Q: The target is a BRCT domain-containing protein from Pseudomonadales, with this sequence: MGSISFTYTDSRGNTAEWVVEHWKESGRYLQGVCVVDEKYRTFRKDRIDRYLGEGEATVTQPYTPPPPKIETRPEICFTGFSKATRASLEELATRRDMLVRKSVTKSLAFLCCGPNAGPVKIQTARDQGCFILSHEALLTMLETGEIPDEY

The starting design is a 69-residue minibinder: QSLEERFREAFRRHGGDREFRRFLRHYGRNDPRARRLLEQLYRAARQGDEVQFRIAIRILERYLRRRNQ

Predicted starting complex, target first:
């Protein structure tokens, strides 16, 4: 008995039955030679819908994928800076555990404004409760955690 | 007692897990965004990252103030 059988739904949503010989488990994967075409394939265990026959009893390392991680990094967007300055600030924010966004997203926490920041983007951010920061205020916040009160 | 003071005190007592669940029930009921902000705050507290904690608490306080309007 060197085979295992299961139903499998691939990333495109196609469901099929597989019979795999000389199989082995490797963490989140199951691998072996498929009977239908004698080709070696790797299957994700979290895409196996059901083990068939006696296969379930012989799988010794069942894998449940970890739940999707909730993004907890504060989101920040930069506007009104030169290309070089923006790139430098975005890199700094990333190193300080912030998630850089290219637009004012629904969950944005900070809009950091340079000299050429336009009033529409600022007002949009303000209306949804973002903190509006100058370049200097951002640097202070990233060093100390202090956020200046808004006008 | 401010939200920051309550959270810092609660976190000190039991490593934060029991009191964090209480904060989740109180502030995060039917509010996924409040839950996310509380998770951010808890993460910073567990890591001992004072800068990130100060940032997270200010974001949460602003959000809760606006929610109550």
């Amino acid at each position: 008995m060197g085979s295992i059988s299961f139903t499998y739904t691939d990333s495109r949503g196609n469901t099929a039955e597989w019979v795999v010989e000389h199989w082995k488990e490797s963490g989140r994967y199951l691998q072996g030679v498929c009977v239908v075409d004698e080709k070696y394939r790797t299957f994700r265990k979290d895409r196996i819908d059901r083990y068939l026959g006696e296969g379930e009893a012989t799988v010794t390392q069942p894998y449940t994928p970890p739940p999707p991680k909730i993004e907890t990094r504060p989101e920040i967007c930069f506007t009104g800076f030169s290309k070089a300055t923006r790139a430098s600030l975005e890199e700094l924010a990333t190193r300080r555990d912030m998630l850089v966004r290219k637009s004012v997203t629904k969950s944005l926490a900070f809009l950091c404004c340079g000299p050429n920041a336009g009033p529409v983007k600022i007002q949009t951010a303000r209306d949804q409760g973002c903190f509006i920061l100058s370049h200097e205020a951002l640097l202070t916040m990233l060093e100390t955690g202090e956020i200046p009160d808004e006008y | 007692q401010s939200l920051e003071e309550r959270f810092r005190e609660a976190f000190r007592r039991h490593g934060g897990d029991r009191e964090f669940r209480r904060f989740l029930r109180h502030y995060g009921r039917n509010d996924p965004r409040a839950r996310r902000l509380l998770e951010q705050l808890y993460r910073a507290a567990r890591q001992g990252d004072e800068v990130q904690f100060r940032i997270a608490i200010r974001i949460l306080e602003r959000y809760l103030r606006r929610r109550n309007q």

How does it sit on the target?

A: All structures and binding effects here are computed predictions, not experimental findings. The binder uses its third and fourth helices. On helix 3, Gln40 rests against target Thr72 and Pro74, while Arg43 hydrogen-bonds to target Thr72 and forms a salt bridge with Asp97.

On helix 4, Val51, Ile55 and Ile59 cover a largely nonpolar target surface that includes Pro74, Ala109, Phe110, Met141 and Thr144. Binder Gln52, Arg54, Arg58, Arg62 and Arg66 hydrogen-bond to the target backbone at Arg96, Thr144, Ile147, Cys130 and Asp127, respectively.

Q: Could R36Y weaken the interaction with the target?

A: Yes, it is predicted to weaken it. Arg36, on binder helix 3, only grazes target Ile70, Glu71 and Ser107. Tyrosine lies against target Thr72, Arg73 and Pro74, but the binder adopts a different pose, so the ring may gain its contacts at the expense of the overall fit. The starting design remains the current lead.

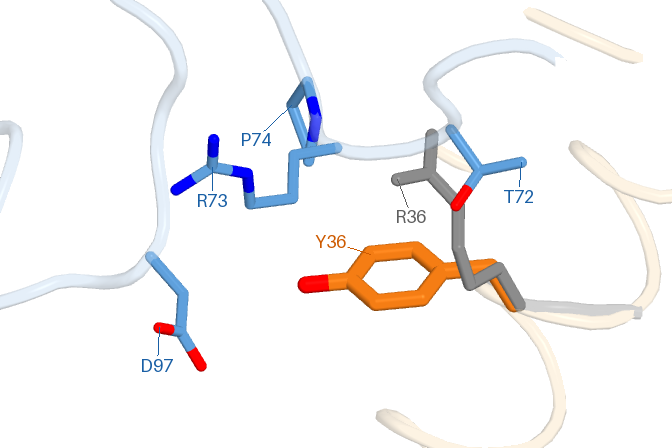
R36Y near target Thr72, Arg73, Pro74 and Asp97, with the old binder laid onto the new pose, the old side chain gray, the new one orange and target residues blue. Throughout, dashed lines are the polar contacts of just the one model drawn; the text counts only contacts that most of the models share.

Q: Which direction does binding move with R54Q+R62I?

A: Sharply downward, in the prediction. Binder Arg54 and Arg62 form salt bridges with target Glu146 and Glu150 besides their backbone hydrogen bonds. The variant has no reliable pose, so its contacts are unknown. Losing both positive charges beside an acidic stretch is a plausible cause, but neither substitution can be blamed alone.

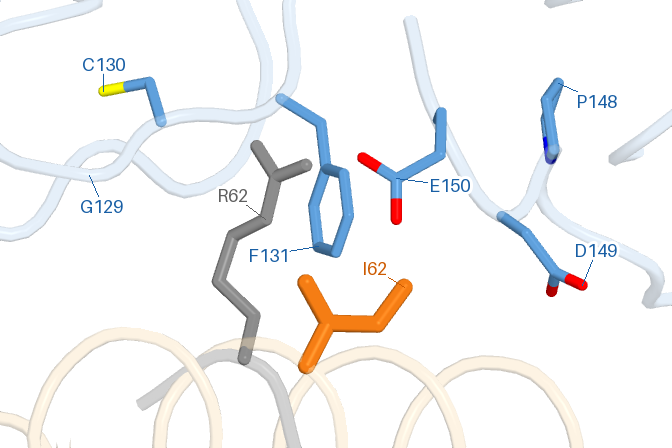
R62I among target Gly129, Cys130, Phe131 and Glu150.

Q: Is R58V an upgrade over the current lead?

A: No, it is a large predicted downgrade. Valine on helix 4 touches target Phe131 and Ile147, but cannot make arginine's hydrogen bond to the Ile147 backbone or its salt bridge with Asp149. Binder Arg54 also loses its bridge to target Glu146. New contacts from binder Arg36 apparently cannot make up for these losses.

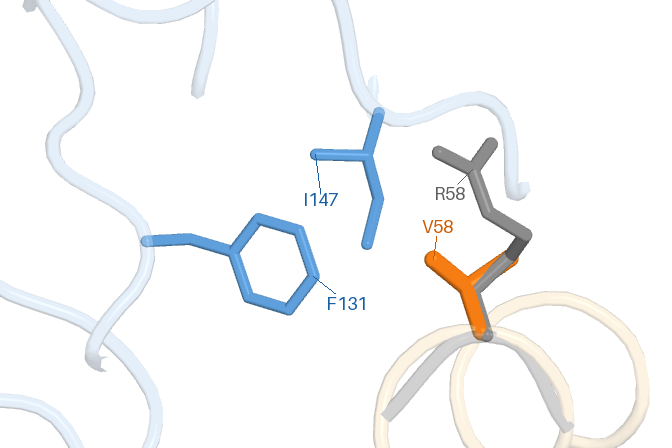
R58V beside target Phe131 and Ile147, with the old binder overlaid on the new pose.

Q: Up, down, or flat: binding after R33F+R62Q?

A: Far down, as modelled. On helix 3, Phe33 meets target Ile70 and Thr72, whereas arginine skimmed Lys106, Ser107 and Leu108. Binder Gln62 stays against target Phe131 and bonds to the backbone of Ala109 and Gly129 instead of Cys130, but lacks the Glu150 salt bridge. Binder Gln40, Arg43 and Gln52 lose contacts too, and the two substitutions' effects cannot be separated.

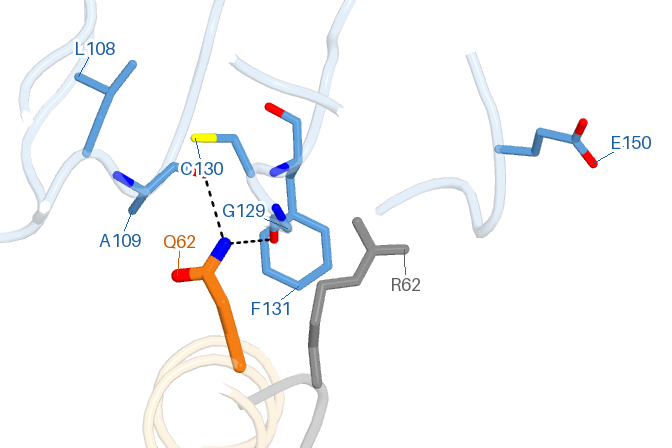
R62Q near target Ala109, Gly129, Cys130, Phe131 and Glu150.

Q: Could E39H weaken the interaction?

A: Unlikely; it is expected to strengthen it, and this variant becomes the current lead. Glu39 on helix 3 brushes target Thr72, and histidine only lightly touches Pro68, Ile70 and Thr72. The clearer gains lie elsewhere: binder Arg36 adds a salt bridge with target Glu75 and a hydrogen bond to Ser107, and binder Val51 reaches target Glu143. The benefit may therefore be indirect, perhaps because removing a nearby negative charge frees Arg36.

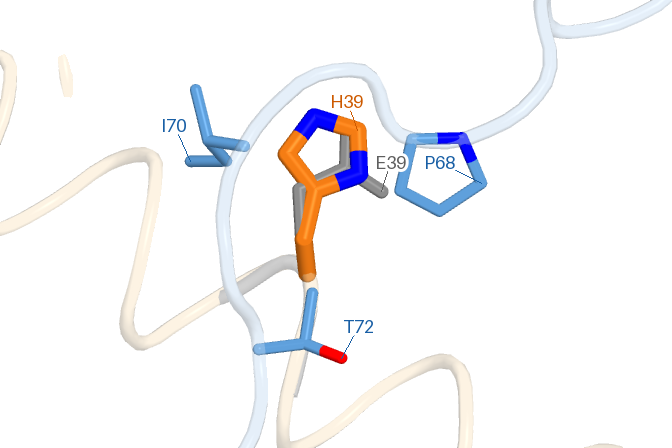
E39H near target Pro68, Ile70 and Thr72, with the old binder overlaid on the new pose.

Q: Which way does binding move with I59L?

A: Nowhere; the prediction stays about flat, so Ile59 is kept. Both side chains reach from helix 4 to target Ala109 and Phe110, and leucine trades Pro74 for Phe131. Binder Arg62 gains a bond to the target Gly129 backbone, while binder Val51 leaves target Glu143. It looks like an even exchange.

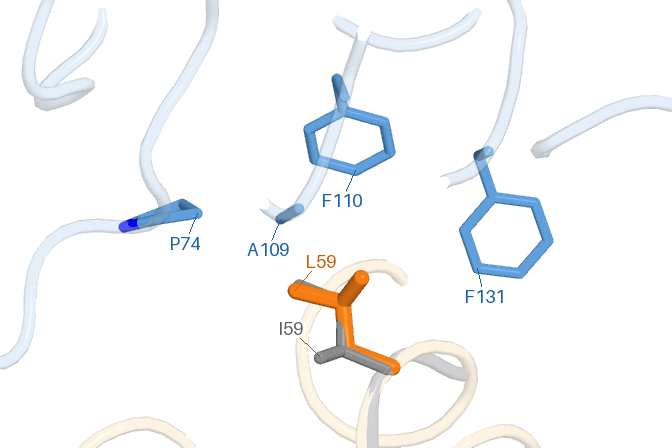
I59L among target Pro74, Ala109, Phe110 and Phe131.

Q: Is R46L an upgrade for binding?

A: No, it is computed to be a sideways move and is not kept. Neither arginine nor leucine at this helix 3 position makes lasting contact with the target, which probably explains the indifference.

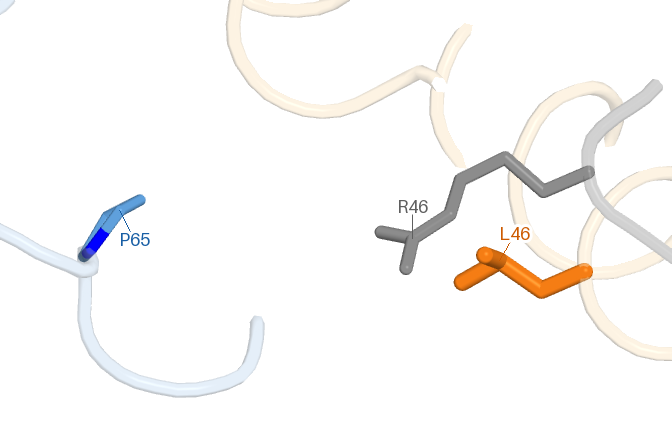
R46L with target Pro65.

Q: Up, down, or flat after R18L+R43I?

A: Flat, by prediction, so the current lead stands. Position 18, on binder helix 2, has no stable target contact either way. Binder Ile43 leans on target Thr72, giving up arginine's hydrogen bond there and its salt bridge with Asp97. Binder Ile55 gains target Met98, and binder Arg36 loses its bond to target Ser107. The polar contacts of Arg43 seem replaceable, possibly offset by the new packing.

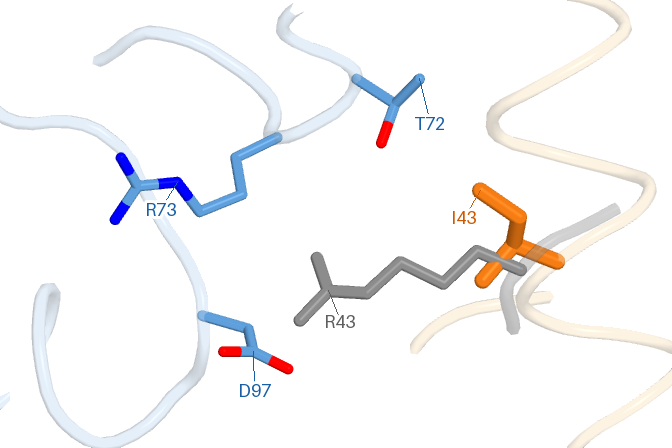
R43I near target Thr72, Arg73 and Asp97.

Q: Might R36K+Q40V weaken the interaction?

A: Yes, the predicted weakening is large. Binder Lys36 keeps contact with target Ile70 and the Glu75 salt bridge, but loses arginine's hydrogen bonds to Ser107 and the Glu71 backbone. Binder Val40 retains target Thr72 without reaching Pro74, and binder Val51 loses target Glu143. Lysine's smaller charged group and valine's short reach could both contribute.

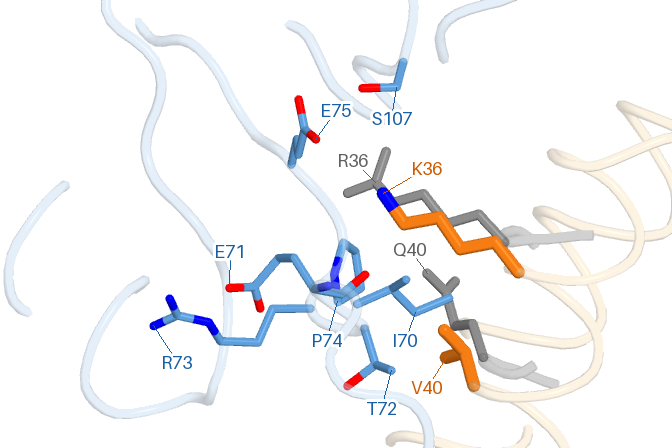
R36K+Q40V with target Ile70, Glu71, Thr72, Pro74, Glu75 and Ser107.

Q: Where does binding go with Y42F+Q52L?

A: It stays about level in the model, and neither substitution is kept. Neither ring at position 42 on helix 3 engages the target steadily. On helix 4, Leu52 swaps glutamine's bond to the target Arg96 backbone for packing against Pro74 and Asp97, while binder Arg43 settles against target Thr72. Packing can apparently stand in for that hydrogen bond.

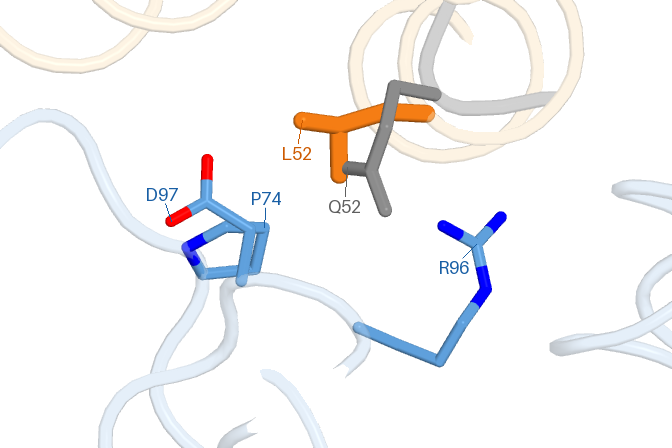
Q52L near target Pro74, Arg96 and Asp97.

Q: Is I59V an upgrade over the current lead?

A: No, it is a predicted downgrade. Valine touches target Ala109, Phe110 and Phe131 but loses Pro74. Leucine makes the same trade without penalty, so Pro74 alone is not the explanation. The smaller valine may fill the space less well, and binder Arg36 and Arg54 also lose their respective links to target Ser107 and Glu146.

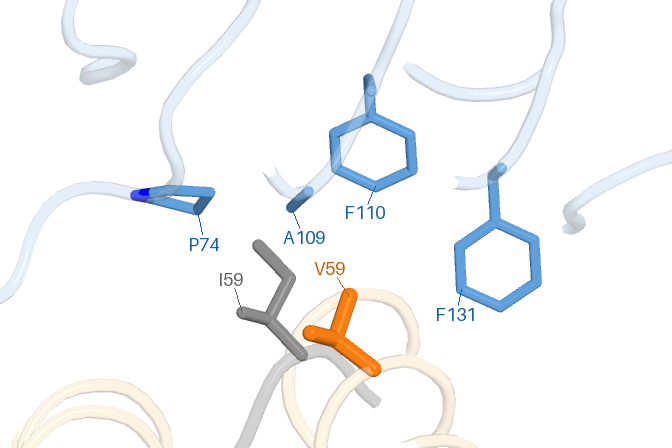
I59V among target Pro74, Ala109, Phe110 and Phe131.

Q: Up, down, or flat: binding after Q40M+Q52M?

A: Up, as computed, and both substitutions join E39H in the current lead. Binder Met40 keeps glutamine's contacts with target Thr72 and Pro74. Binder Met52 gives up the bond to the target Arg96 backbone and also rests on Pro74. Flexible nonpolar side chains may enclose the proline ring better, outweighing the lost contacts of binder Val51 with target Glu143 and binder Arg54 with target Glu146. The credit belongs to the pair.

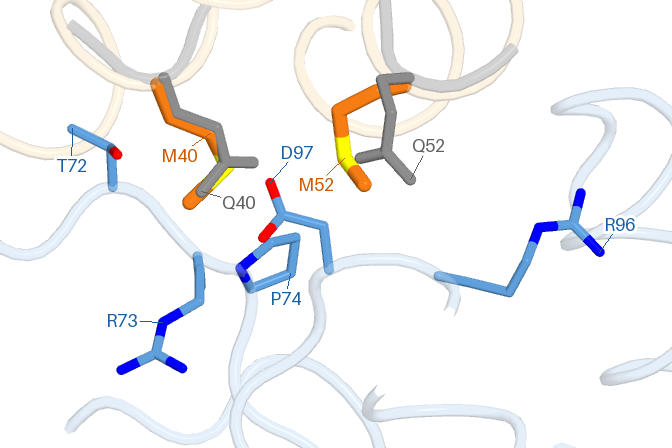
Q40M+Q52M around target Thr72, Pro74, Arg96 and Asp97.

Q: Could R58E weaken the interaction?

A: Yes, it is expected to weaken it greatly. Binder Glu58 still touches target Ile147 but loses the bond to its backbone and the contact with Phe131. The pose shifts: helix 3 contacts are reshuffled, and binder Val51 leaves target Thr144. Glutamate cannot donate arginine's hydrogen bond, and target Glu146 and Asp149 may repel it.

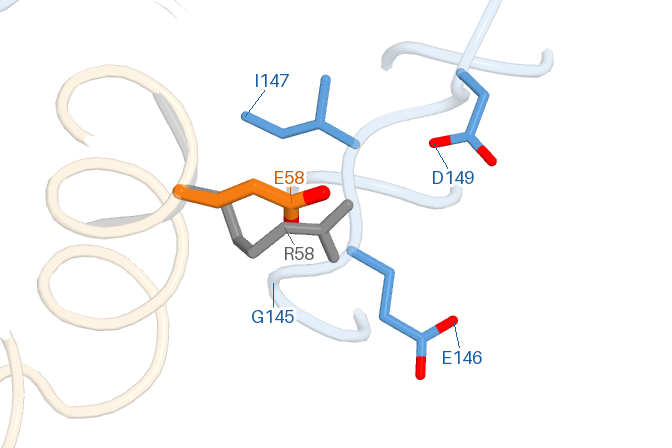
R58E near target Gly145, Glu146, Ile147 and Asp149, with the old binder overlaid on the new pose.

Q: Which direction does binding take with R36K+R58F?

A: Steeply downward, in the prediction. Binder Lys36 moves from target Ile70 to Glu71 and pairs with Glu75. Binder Phe58 lies against target Phe110, Phe131 and Ile147 but makes no backbone hydrogen bond. The pose shifts, costing binder Ile55 its contact with target Gly145 and binder Arg62 its bond to target Cys130, despite new contacts at target Arg96. Neither substitution is isolated, though the result fits the idea that packing alone is insufficient at position 58.

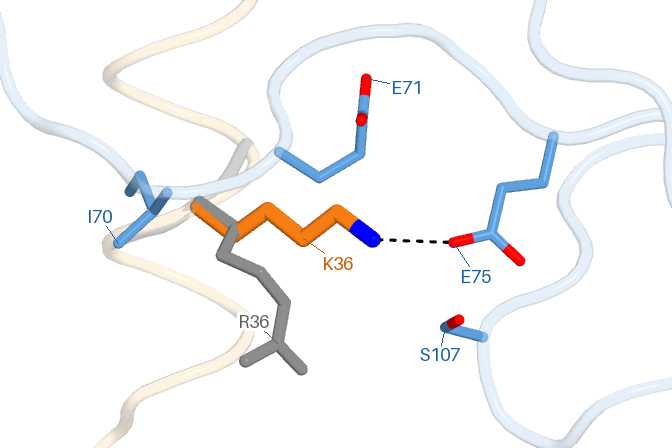
R36K near target Ile70, Glu71, Glu75 and Ser107, with the old binder overlaid on the new pose.

Q: Is R12Q+I59L an upgrade?

A: No, it is modelled as a sideways move and is not carried forward. Position 12, on binder helix 1, has no persistent target contact before or after. Binder Leu59 keeps target Pro74, Ala109 and Phe110 and adds Phe131, while binder Arg62 gains a bond to the target Gly129 backbone. The contacts do not explain why these additions bring no gain.

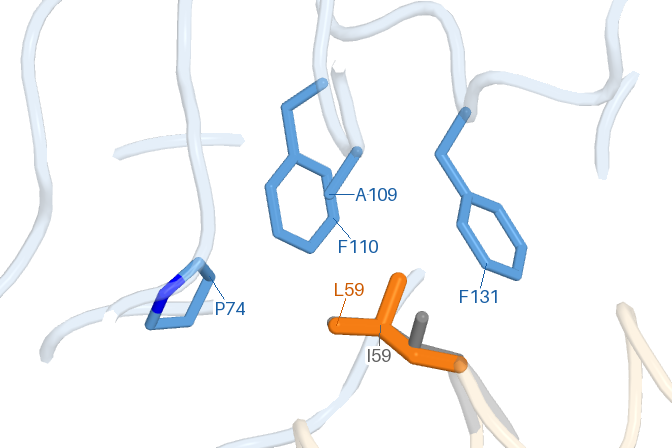
I59L among target Pro74, Ala109, Phe110 and Phe131, with the old binder overlaid on the new pose.

Q: Up, down, or flat with I59L alone on the current lead?

A: Predicted flat, so Ile59 stays. Leucine again adds target Phe131, binder Arg62 again bonds to target Gly129, and binder Arg54 regains its salt bridge with target Glu146. Leucine and isoleucine, equal in size, appear interchangeable here.

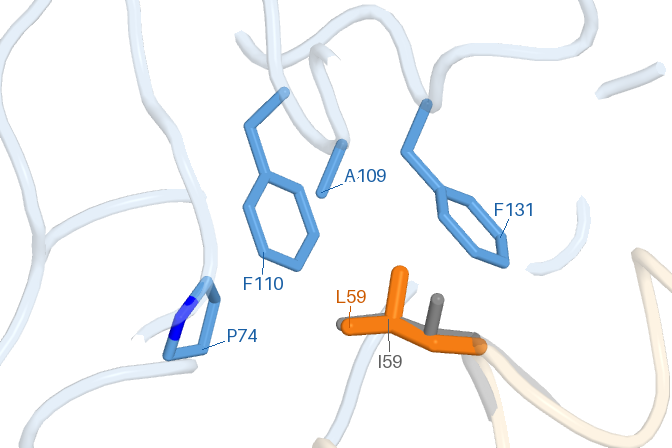
I59L beside target Pro74, Ala109, Phe110 and Phe131, with the old binder superimposed on the new pose.

Q: Could R33M+R54K weaken the interaction?

A: Unlikely; predicted binding stays similar, and the current lead is unchanged. Binder Met33 rests on target Ser107 as arginine does. Binder Lys54 stays against target Gly145 and exchanges the Thr144 backbone bond for a salt bridge with Glu146. A long, positive side chain may be enough there.

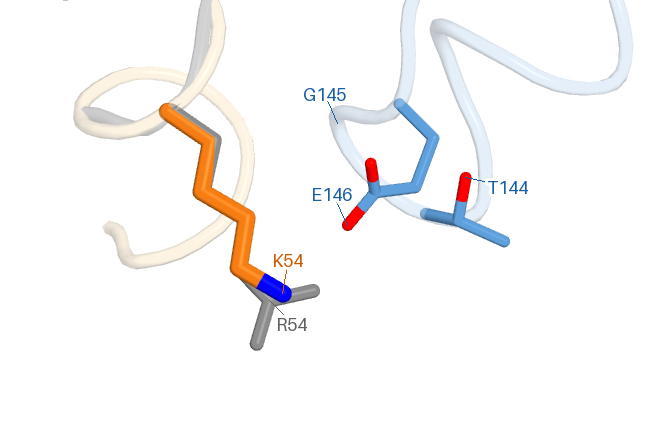
R54K near target Thr144, Gly145 and Glu146, with the old binder overlaid on the new pose.

Q: Which design comes out best overall?

A: The one carrying E39H+Q40M+Q52M, which has a confidently modelled interface and is predicted to bind better than the start: QSLEERFREAFRRHGGDREFRRFLRHYGRNDPRARRLLHMLYRAARQGDEVMFRIAIRILERYLRRRNQ

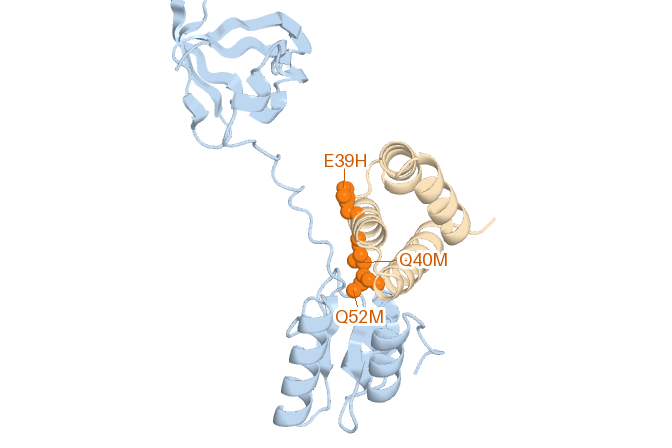
The whole final complex, with the target pale blue, the binder pale orange and the side chains changed by E39H+Q40M+Q52M as orange spheres.

Q: What does this target want from a binder?

A: The predictions favor a nonpolar core flanked by positive side chains. Binder Ile55 and Ile59 cover the patch around target Phe110, and position 59 accepts leucine but does worse with valine. Methionines at binder positions 40 and 52, taken together, suit target Pro74, and histidine is preferred over glutamate at 39.

The clearest preference is for binder Arg58, which bonds to the target Ile147 backbone: valine, glutamate and, in a paired change, phenylalanine all fare far worse. Binder Arg62 also looks worth keeping, though that evidence comes only from pairs. On helix 3, the predictions argue against R36Y and R36K+Q40V.

Binder position 54 tolerates lysine, and positions 12, 18, 42, 43 and 46 accept the substitutions tried, as 33 does methionine. Above all, the predictions favor adding nonpolar packing around target Pro74 while keeping helix 4's positive charges beside the target's acidic stretch from Glu146 to Glu150.